Interviewer: The only aromatic residue at this site is a phenylalanine in the target's first helix. What protein is it part of?

Designer: A co-chaperone DjlA N-terminal domain-containing protein from Alphaproteobacteria, facing a 93-residue minibinder. Every structure and outcome here is computed, with nothing measured in a lab.

Interviewer: The target sequence is: MLGTLKSFLLGATTESEAPGPDDLQIAVVALLIRAATSDANFGDEERAAIRRISADSFGLPPEEVTELIAAAEGEEAETLDLHRWTQAIKASYSEEDRVGLIEKMWEVVYADGVLDDYEANLLRRVAGLIYVPDRTCGQARQRVMARLGIAPKQ

The starting binder is: SERMRRQIEAYIEFFRVLDRLFTGGAFERWLRVRMKGSRAALLYRLARLFRRFQRWMKEEGYTLDELVELVREYGTKEDAETVRRLYEKLARL

The two are predicted to dock like this:
Amino acid sequence: MLGTLKSFLLGATTESEAPGPDDLQIAVVALLIRAATSDANFGDEERAAIRRISADSFGLPPEEVTELIAAAEGEEAETLDLHRWTQAIKASYSEEDRVGLIEKMWEVVYADGVLDDYEANLLRRVAGLIYVPDRTCGQARQRVMARLGIAPKQ
Amino acid sequence: SERMRRQIEAYIEFFRVLDRLFTGGAFERWLRVRMKGSRAALLYRLARLFRRFQRWMKEEGYTLDELVELVREYGTKEDAETVRRLYEKLARL
Repeated sequence: MLGTLKSFLLGATTESEAPGPDDLQIAVVALLIRAATSDANFGDEERAAIRRISADSFGLPPEEVTELIAAAEGEEAETLDLHRWTQAIKASYSEEDRVGLIEKMWEVVYADGVLDDYEANLLRRVAGLIYVPDRTCGQARQRVMARLGIAPKQ
Repeated sequence: SERMRRQIEAYIEFFRVLDRLFTGGAFERWLRVRMKGSRAALLYRLARLFRRFQRWMKEEGYTLDELVELVREYGTKEDAETVRRLYEKLARL
């Protein structure tokens, strides 16, 4: 027991000297929650989308997804500024991963089939902060609408 | 937030006993990095570390009684009582 205990503890506490996947995970999920809660609450469909995206993006078991979402809800409630989250994204995500995140954010806000102008403006602002061009952000929106069977406005 | 603080303290106390006895500061270094984030982020990381510890014990077939006896052997009776109490508390979270 002693030798295996030492090996486990050293391995588990040495892996993440840099800002680890957990910092990124919380920043990503906090952004998804902010996008879903433009008017201070979010519905069951947005919540289900955030659960699915979190599980798929990070390969986490359901119990860990539940705890990640709870932690990110607390983070979102305590933080007024997007800067902390967008810095974590820029530090860890490639350009391709950032575009993928914007696409996931569009998926969350379209989860109930209704998008308001406030949510659309928030997504464009987040895209700018993580250096995703407006054109690329718009293309990601169109891909999400097509996948969900949502007709373009104009 | 007071509940969150108490949970964080419980996780930290549990791992500090094990670190002091067995790993000589590895957890303290791990903790120092994670203290830079929010309390919610810290609680998530501590809870995840504890669940990884629980999974490891289960996979190896170790019991809490065996862990407590090991802590008593290398530490004090008080260390062993602390580890048992905090493990049982945290396992219910």

How do they meet?

Designer: Binder F22, F53 and W56 lie against the target's greasy first helix, around L5 and F8. Nearby, binder Y44 and several arginines meet an acidic patch including target D22, D23 and E67. Each trial mutates the template, meaning the best binder so far.

Interviewer: The first trial changes R to Y at position 45 and Y to M at 62. Is it a stronger binder?

Designer: No, it's predicted to be far weaker, with no reliable docking. Binder R45 had a salt bridge to target D23, and Y62, in a loop, a hydrogen bond to target T4. Neither replacement suits those roles, though I can't divide the blame.

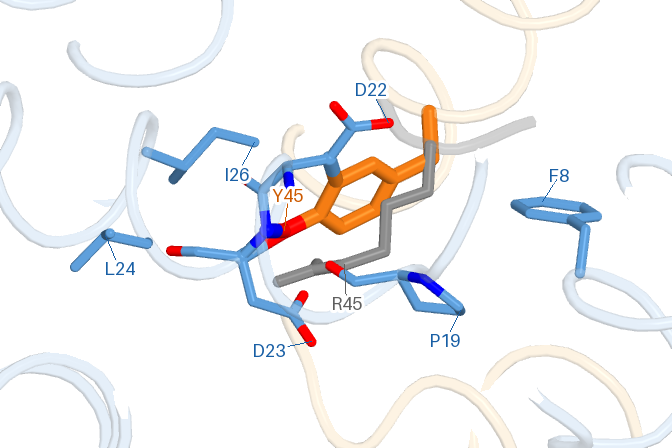
R to Y at 45 near target D22 and D23, with the old side chain gray, the new one orange and target residues blue. Here and below, any dashes link polar atoms that lie close in one sampled model; the text goes by what most predictions agree on, which may be fewer bonds.

Interviewer: How would you label R to E at position 3 with T to I at 23?

Designer: Beneficial, by prediction, so this becomes the template. Position 3 makes no lasting contact either way. In the binder's first helix, I23 rests on target L9 and L10 as threonine did, and its greasier side chain plausibly suits leucines better. The pair wins despite binder R52 losing its salt bridge to target E15.

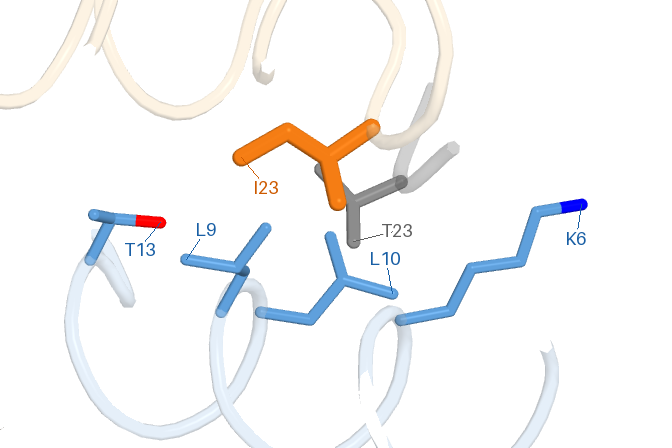
T to I at 23, with target L9 and L10.

Interviewer: Should F to V at position 22, R to E at 45 and E to L at 66 enhance or reduce affinity?

Designer: They're expected to reduce it sharply, leaving no trustworthy complex. Binder F22 covered target L2 and L5, and valine has less reach. Glutamate at 45 would face target D23 with a like charge. Either could matter, while E66 only grazed target M1.

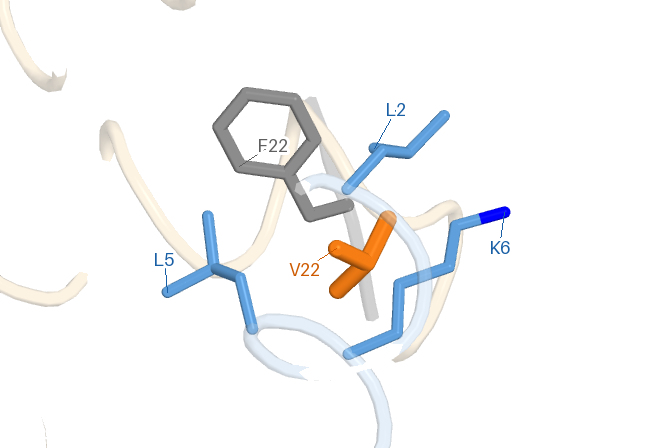
F to V at 22, overlaid on the template's pose beside target L2 and L5.

Interviewer: How is binding affected by R to F at position 51 and E to F at 66?

Designer: Negatively, in the prediction. Position 51, in the binder's third helix, gives up its salt bridge to target E67, and the ring finds no steady partner. F66 settles against target M1, but apparently can't compensate.

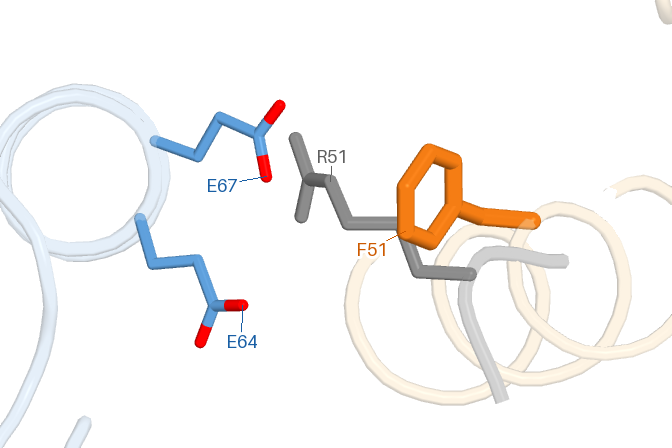
R to F at 51, with target E64 and E67.

Interviewer: Good or bad for binding: Y to H at position 62 with R to E at 72?

Designer: Predicted to be neither, so the template stays. Histidine keeps the contact with target M1 but drops the hydrogen bond to target T4, suggesting that bond is dispensable. Position 72 stays out of the interface.

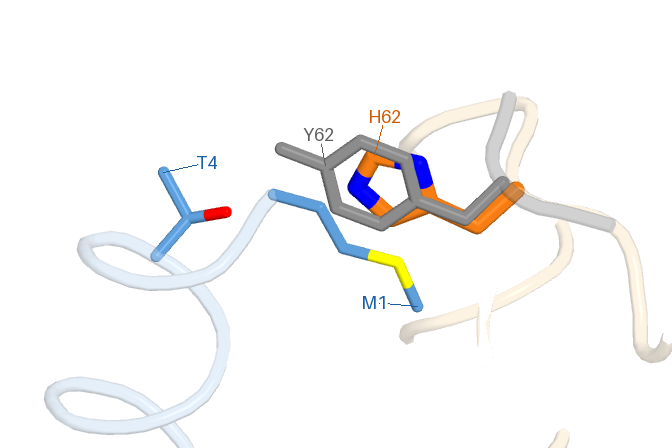
Y to H at 62, with target M1 and T4.

Interviewer: Do F to V at position 27 and Y to L at 62 make a stronger binder?

Designer: No, a weaker one is predicted. In the binder's second helix, F27 lay against target T13, which valine hardly reaches. L62 still meets target M1, without the hydrogen bond to T4, but binder L67 and L70 lose M1. Thinner coverage at both spots may explain it.

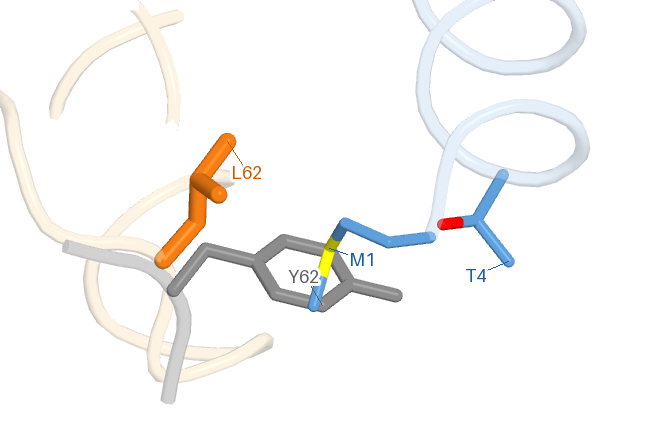
Y to L at 62, with target M1 and T4.

Interviewer: What label fits Y to H at position 44, R to H at 48 and W to I at 56?

Designer: Detrimental, as modelled, and the binder shifts. Y44 had a hydrogen bond to target Q25 and nestled against I26, E67, L68 and A71; histidine moves to target G20 and P21. H48 trades salt bridges with target D22 and E64 for contact with P19. Of target T4, L5 and F8, I56 keeps only F8.

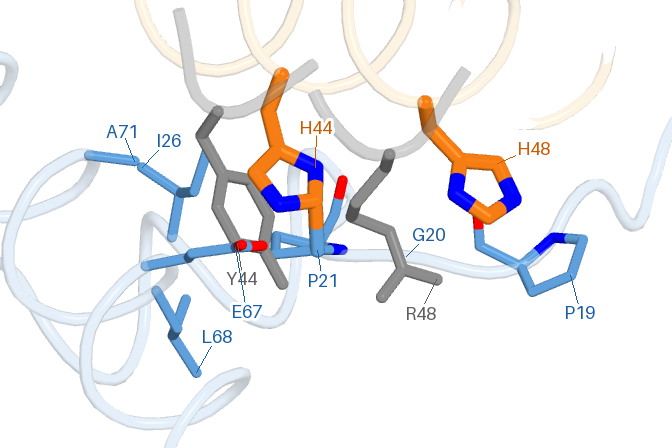
Y to H at 44 and R to H at 48, with target P19, G20, P21, I26 and E67.

Interviewer: Are R to A at position 39 and R to K at 45 enhancing or reducing?

Designer: Expected to be neither. Lysine preserves the salt bridge to target D23 and also touches D22, so positive charge seems sufficient there. Position 39 only brushes target E78 with either residue.

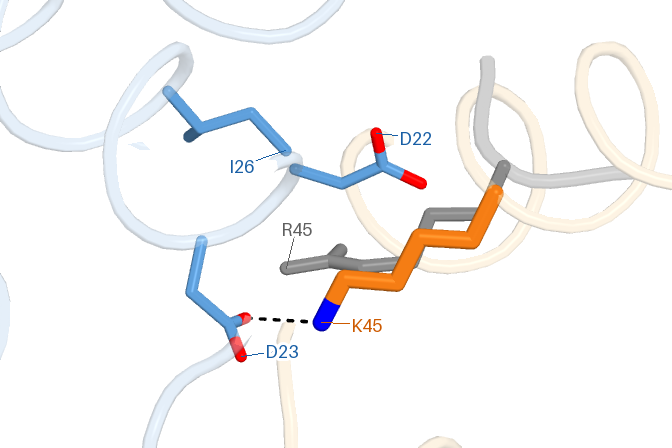
R to K at 45, with target D22, D23 and I26.

Interviewer: What happens to binding with L to N at position 18 and V to R at 33?

Designer: It's predicted to suffer badly, with no dependable placement. Binder L18 sat against target L9, a poor partner for polar asparagine. V33 scarcely reached target E15, but a bulky arginine there might disturb the binder's fold.

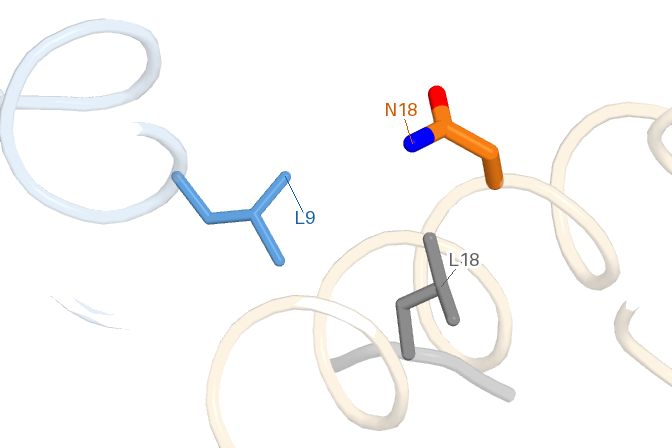
L to N at 18, overlaid on the template's pose beside target L9.

Interviewer: Is R to K at position 39 with E to V at 66 good or bad?

Designer: Neither, computationally. Position 39 still just skims target E78. V66, in the binder's fourth helix, now leans on target M1 without evident benefit.

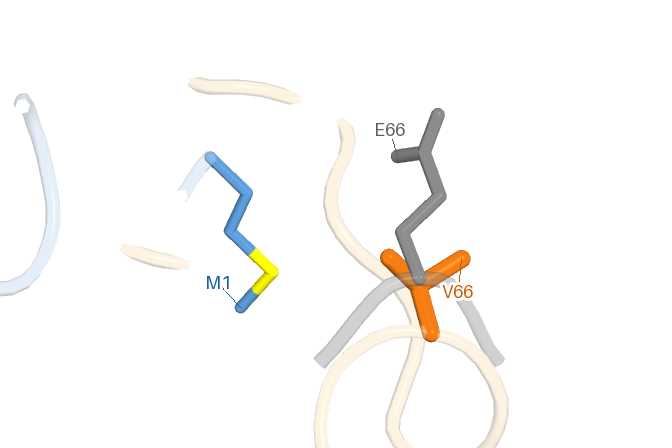
E to V at 66, with target M1.

Interviewer: Does V to I at position 17 with R to Q at 48 bind more strongly?

Designer: Yes, it's predicted to be much stronger, and becomes the template. The contacts don't explain why. Position 17 has no steady partner before or after, and Q48 surrenders salt bridges to target D22 and E64, only grazing the latter. Binder A41 does gain contact with target E75.

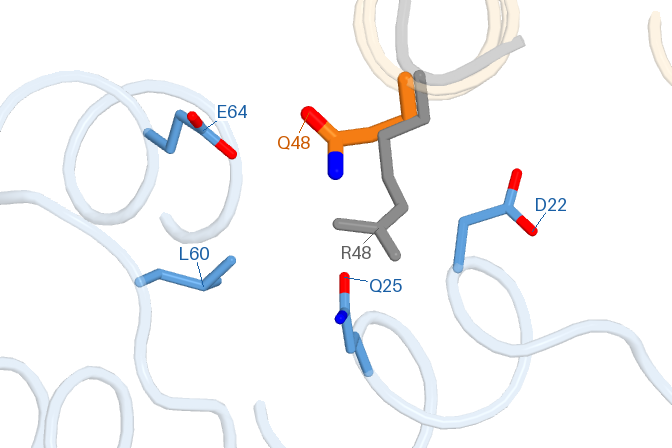
R to Q at 48, with target D22 and E64.

Interviewer: Your label for F to Q at position 27, A to I at 40 and L to N at 49?

Designer: Severely detrimental in the prediction, which finds no convincing arrangement. Binder F27 and L49 covered target T13, with L49 also on A12, and both turn polar. Isoleucine may also crowd target A70 and A71, which A40 lightly touched.

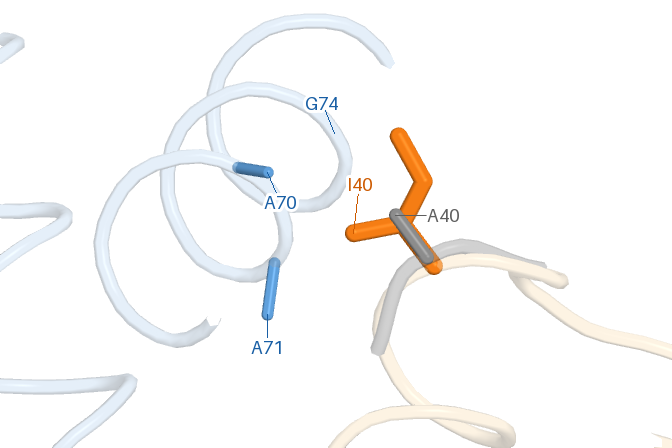
A to I at 40, overlaid on the template's pose beside target A70 and A71.

Interviewer: Would Y to N at position 44 and L to I at 49 raise or lower affinity?

Designer: They're expected to lower it greatly, and the binder moves. N44 abandons tyrosine's hydrogen bond and broad packing, just brushing target G20 and P21. I49 loses target T13 and only skims F8 and A12. Both trials replacing Y44 shift the binder, which suggests it is an anchor.

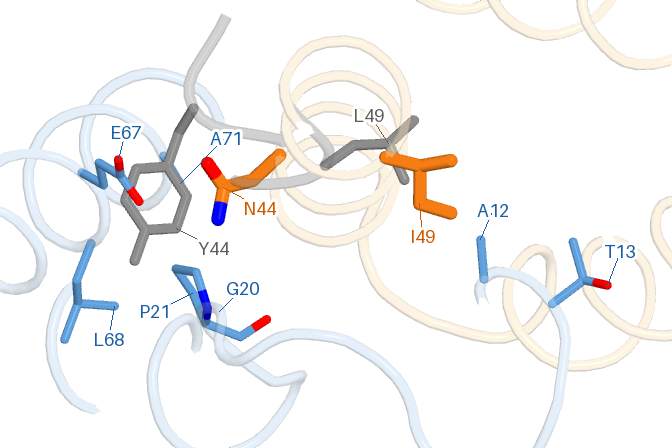
Y to N at 44 and L to I at 49, with target A12, T13, G20, P21 and E67.

Interviewer: How does binding respond to M to E at position 35, A to R at 47 and E to R at 88?

Designer: Positively, by prediction, and all three enter the template. Alanine had no lasting contact, whereas R47 reaches from the third helix to lie along target E67 and form a salt bridge. That is the likeliest cause, since 35 and 88 stay off the interface, but it isn't isolated.

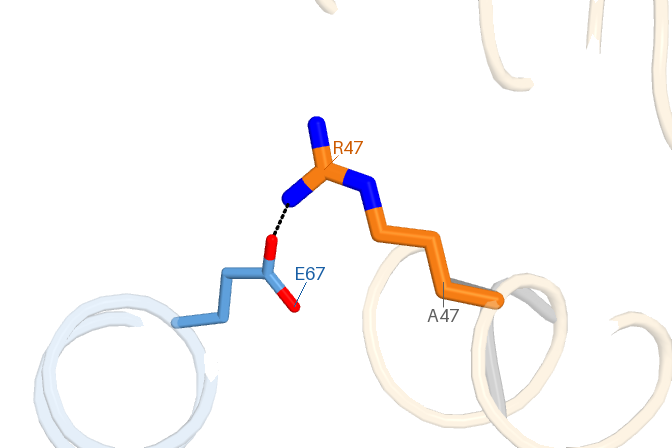
A to R at 47, with target E67.

Interviewer: R to K at position 45 with W to L at 56: good or bad?

Designer: Predicted to be very bad. K45 retains the salt bridge to target D23 and was tolerated earlier, so I suspect L56. It keeps target L5 and F8 but loses T4, offering less surface than tryptophan. Binder R34 also loses its salt bridge to target E15.

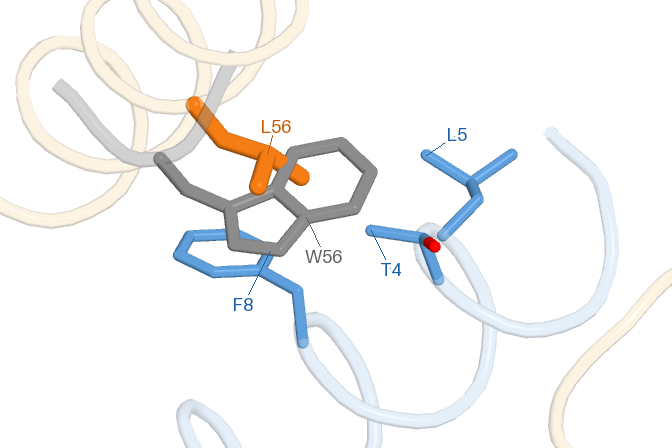
W to L at 56, with target T4, L5 and F8.

Interviewer: Is the variant with L to F at position 49 and E to I at 66 stronger?

Designer: No, it's predicted to bind about as well, so the template stands. F49 adds target A12 to its T13 contact. I66 picks up target M1 while binder L67 and L70 let it go, perhaps an even trade.

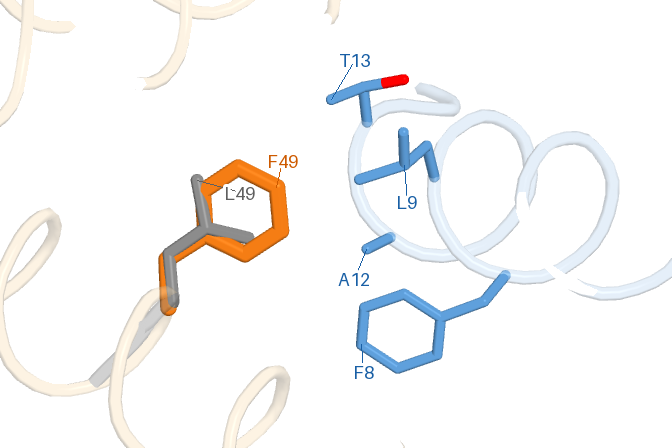
L to F at 49, with target A12 and T13.

Interviewer: And the label for R to T at position 45 with Y to F at 62?

Designer: Detrimental, as computed. T45 touches target D22 but loses the salt bridge to D23 and contact with I26. F62 lies on target M1 and L5, without the hydrogen bond to T4. Histidine managed without that bond, so the lost charge looks more responsible.

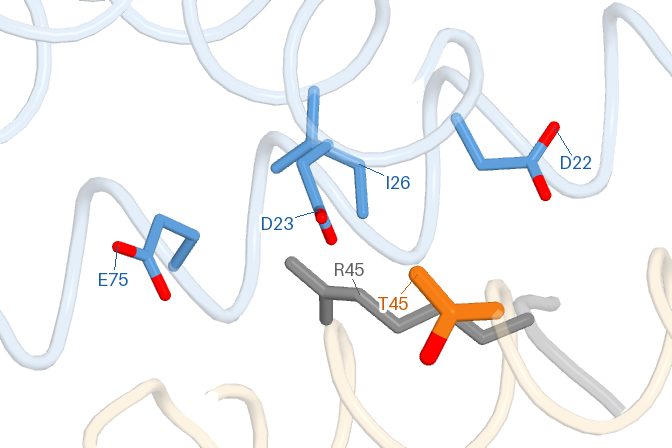
R to T at 45, with target D22, D23 and I26.

Interviewer: Which design comes out best?

Designer: The current template, predicted to bind far better than the start, with a confidently modelled interface. It carries E3, I17, I23, E35, R47, Q48 and R88.

Its sequence is: SEEMRRQIEAYIEFFRILDRLFIGGAFERWLRVREKGSRAALLYRLRQLFRRFQRWMKEEGYTLDELVELVREYGTKEDAETVRRLYRKLARL

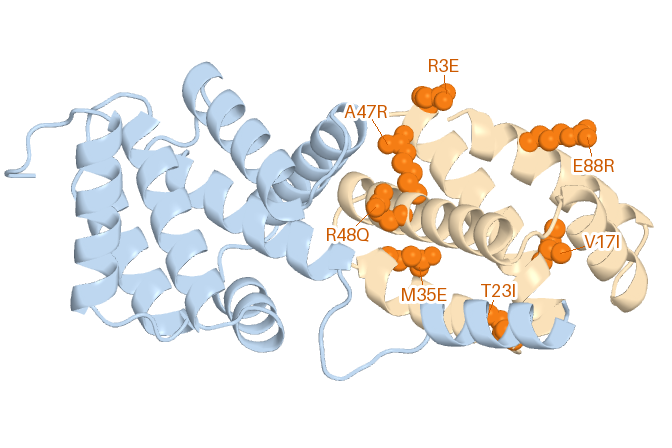
The final complex, target pale blue and binder pale orange, with side chains that differ from the start as orange spheres.

Interviewer: So what does this target want?

Designer: The predictions favor greasy coverage of its first helix: binder F22, F53 and W56 around target L5, binder L18 and I23 on target L9, and binder F27 with leucine or phenylalanine at 49 over target T13. At the acidic patch, they favor tyrosine at 44, arginine or lysine at 45 for target D23, and arginines at 47 and 51 for target E67. Position 48 does well with neutral glutamine, and extra grease at 66 brings no clear gain.

Because mutations came in groups, individual roles remain inferences. Still, the predictions argue against shrinking the aromatics at 22, 27, 44 and 56, making 18 or 49 polar, or removing the positive charge at 45 or 51.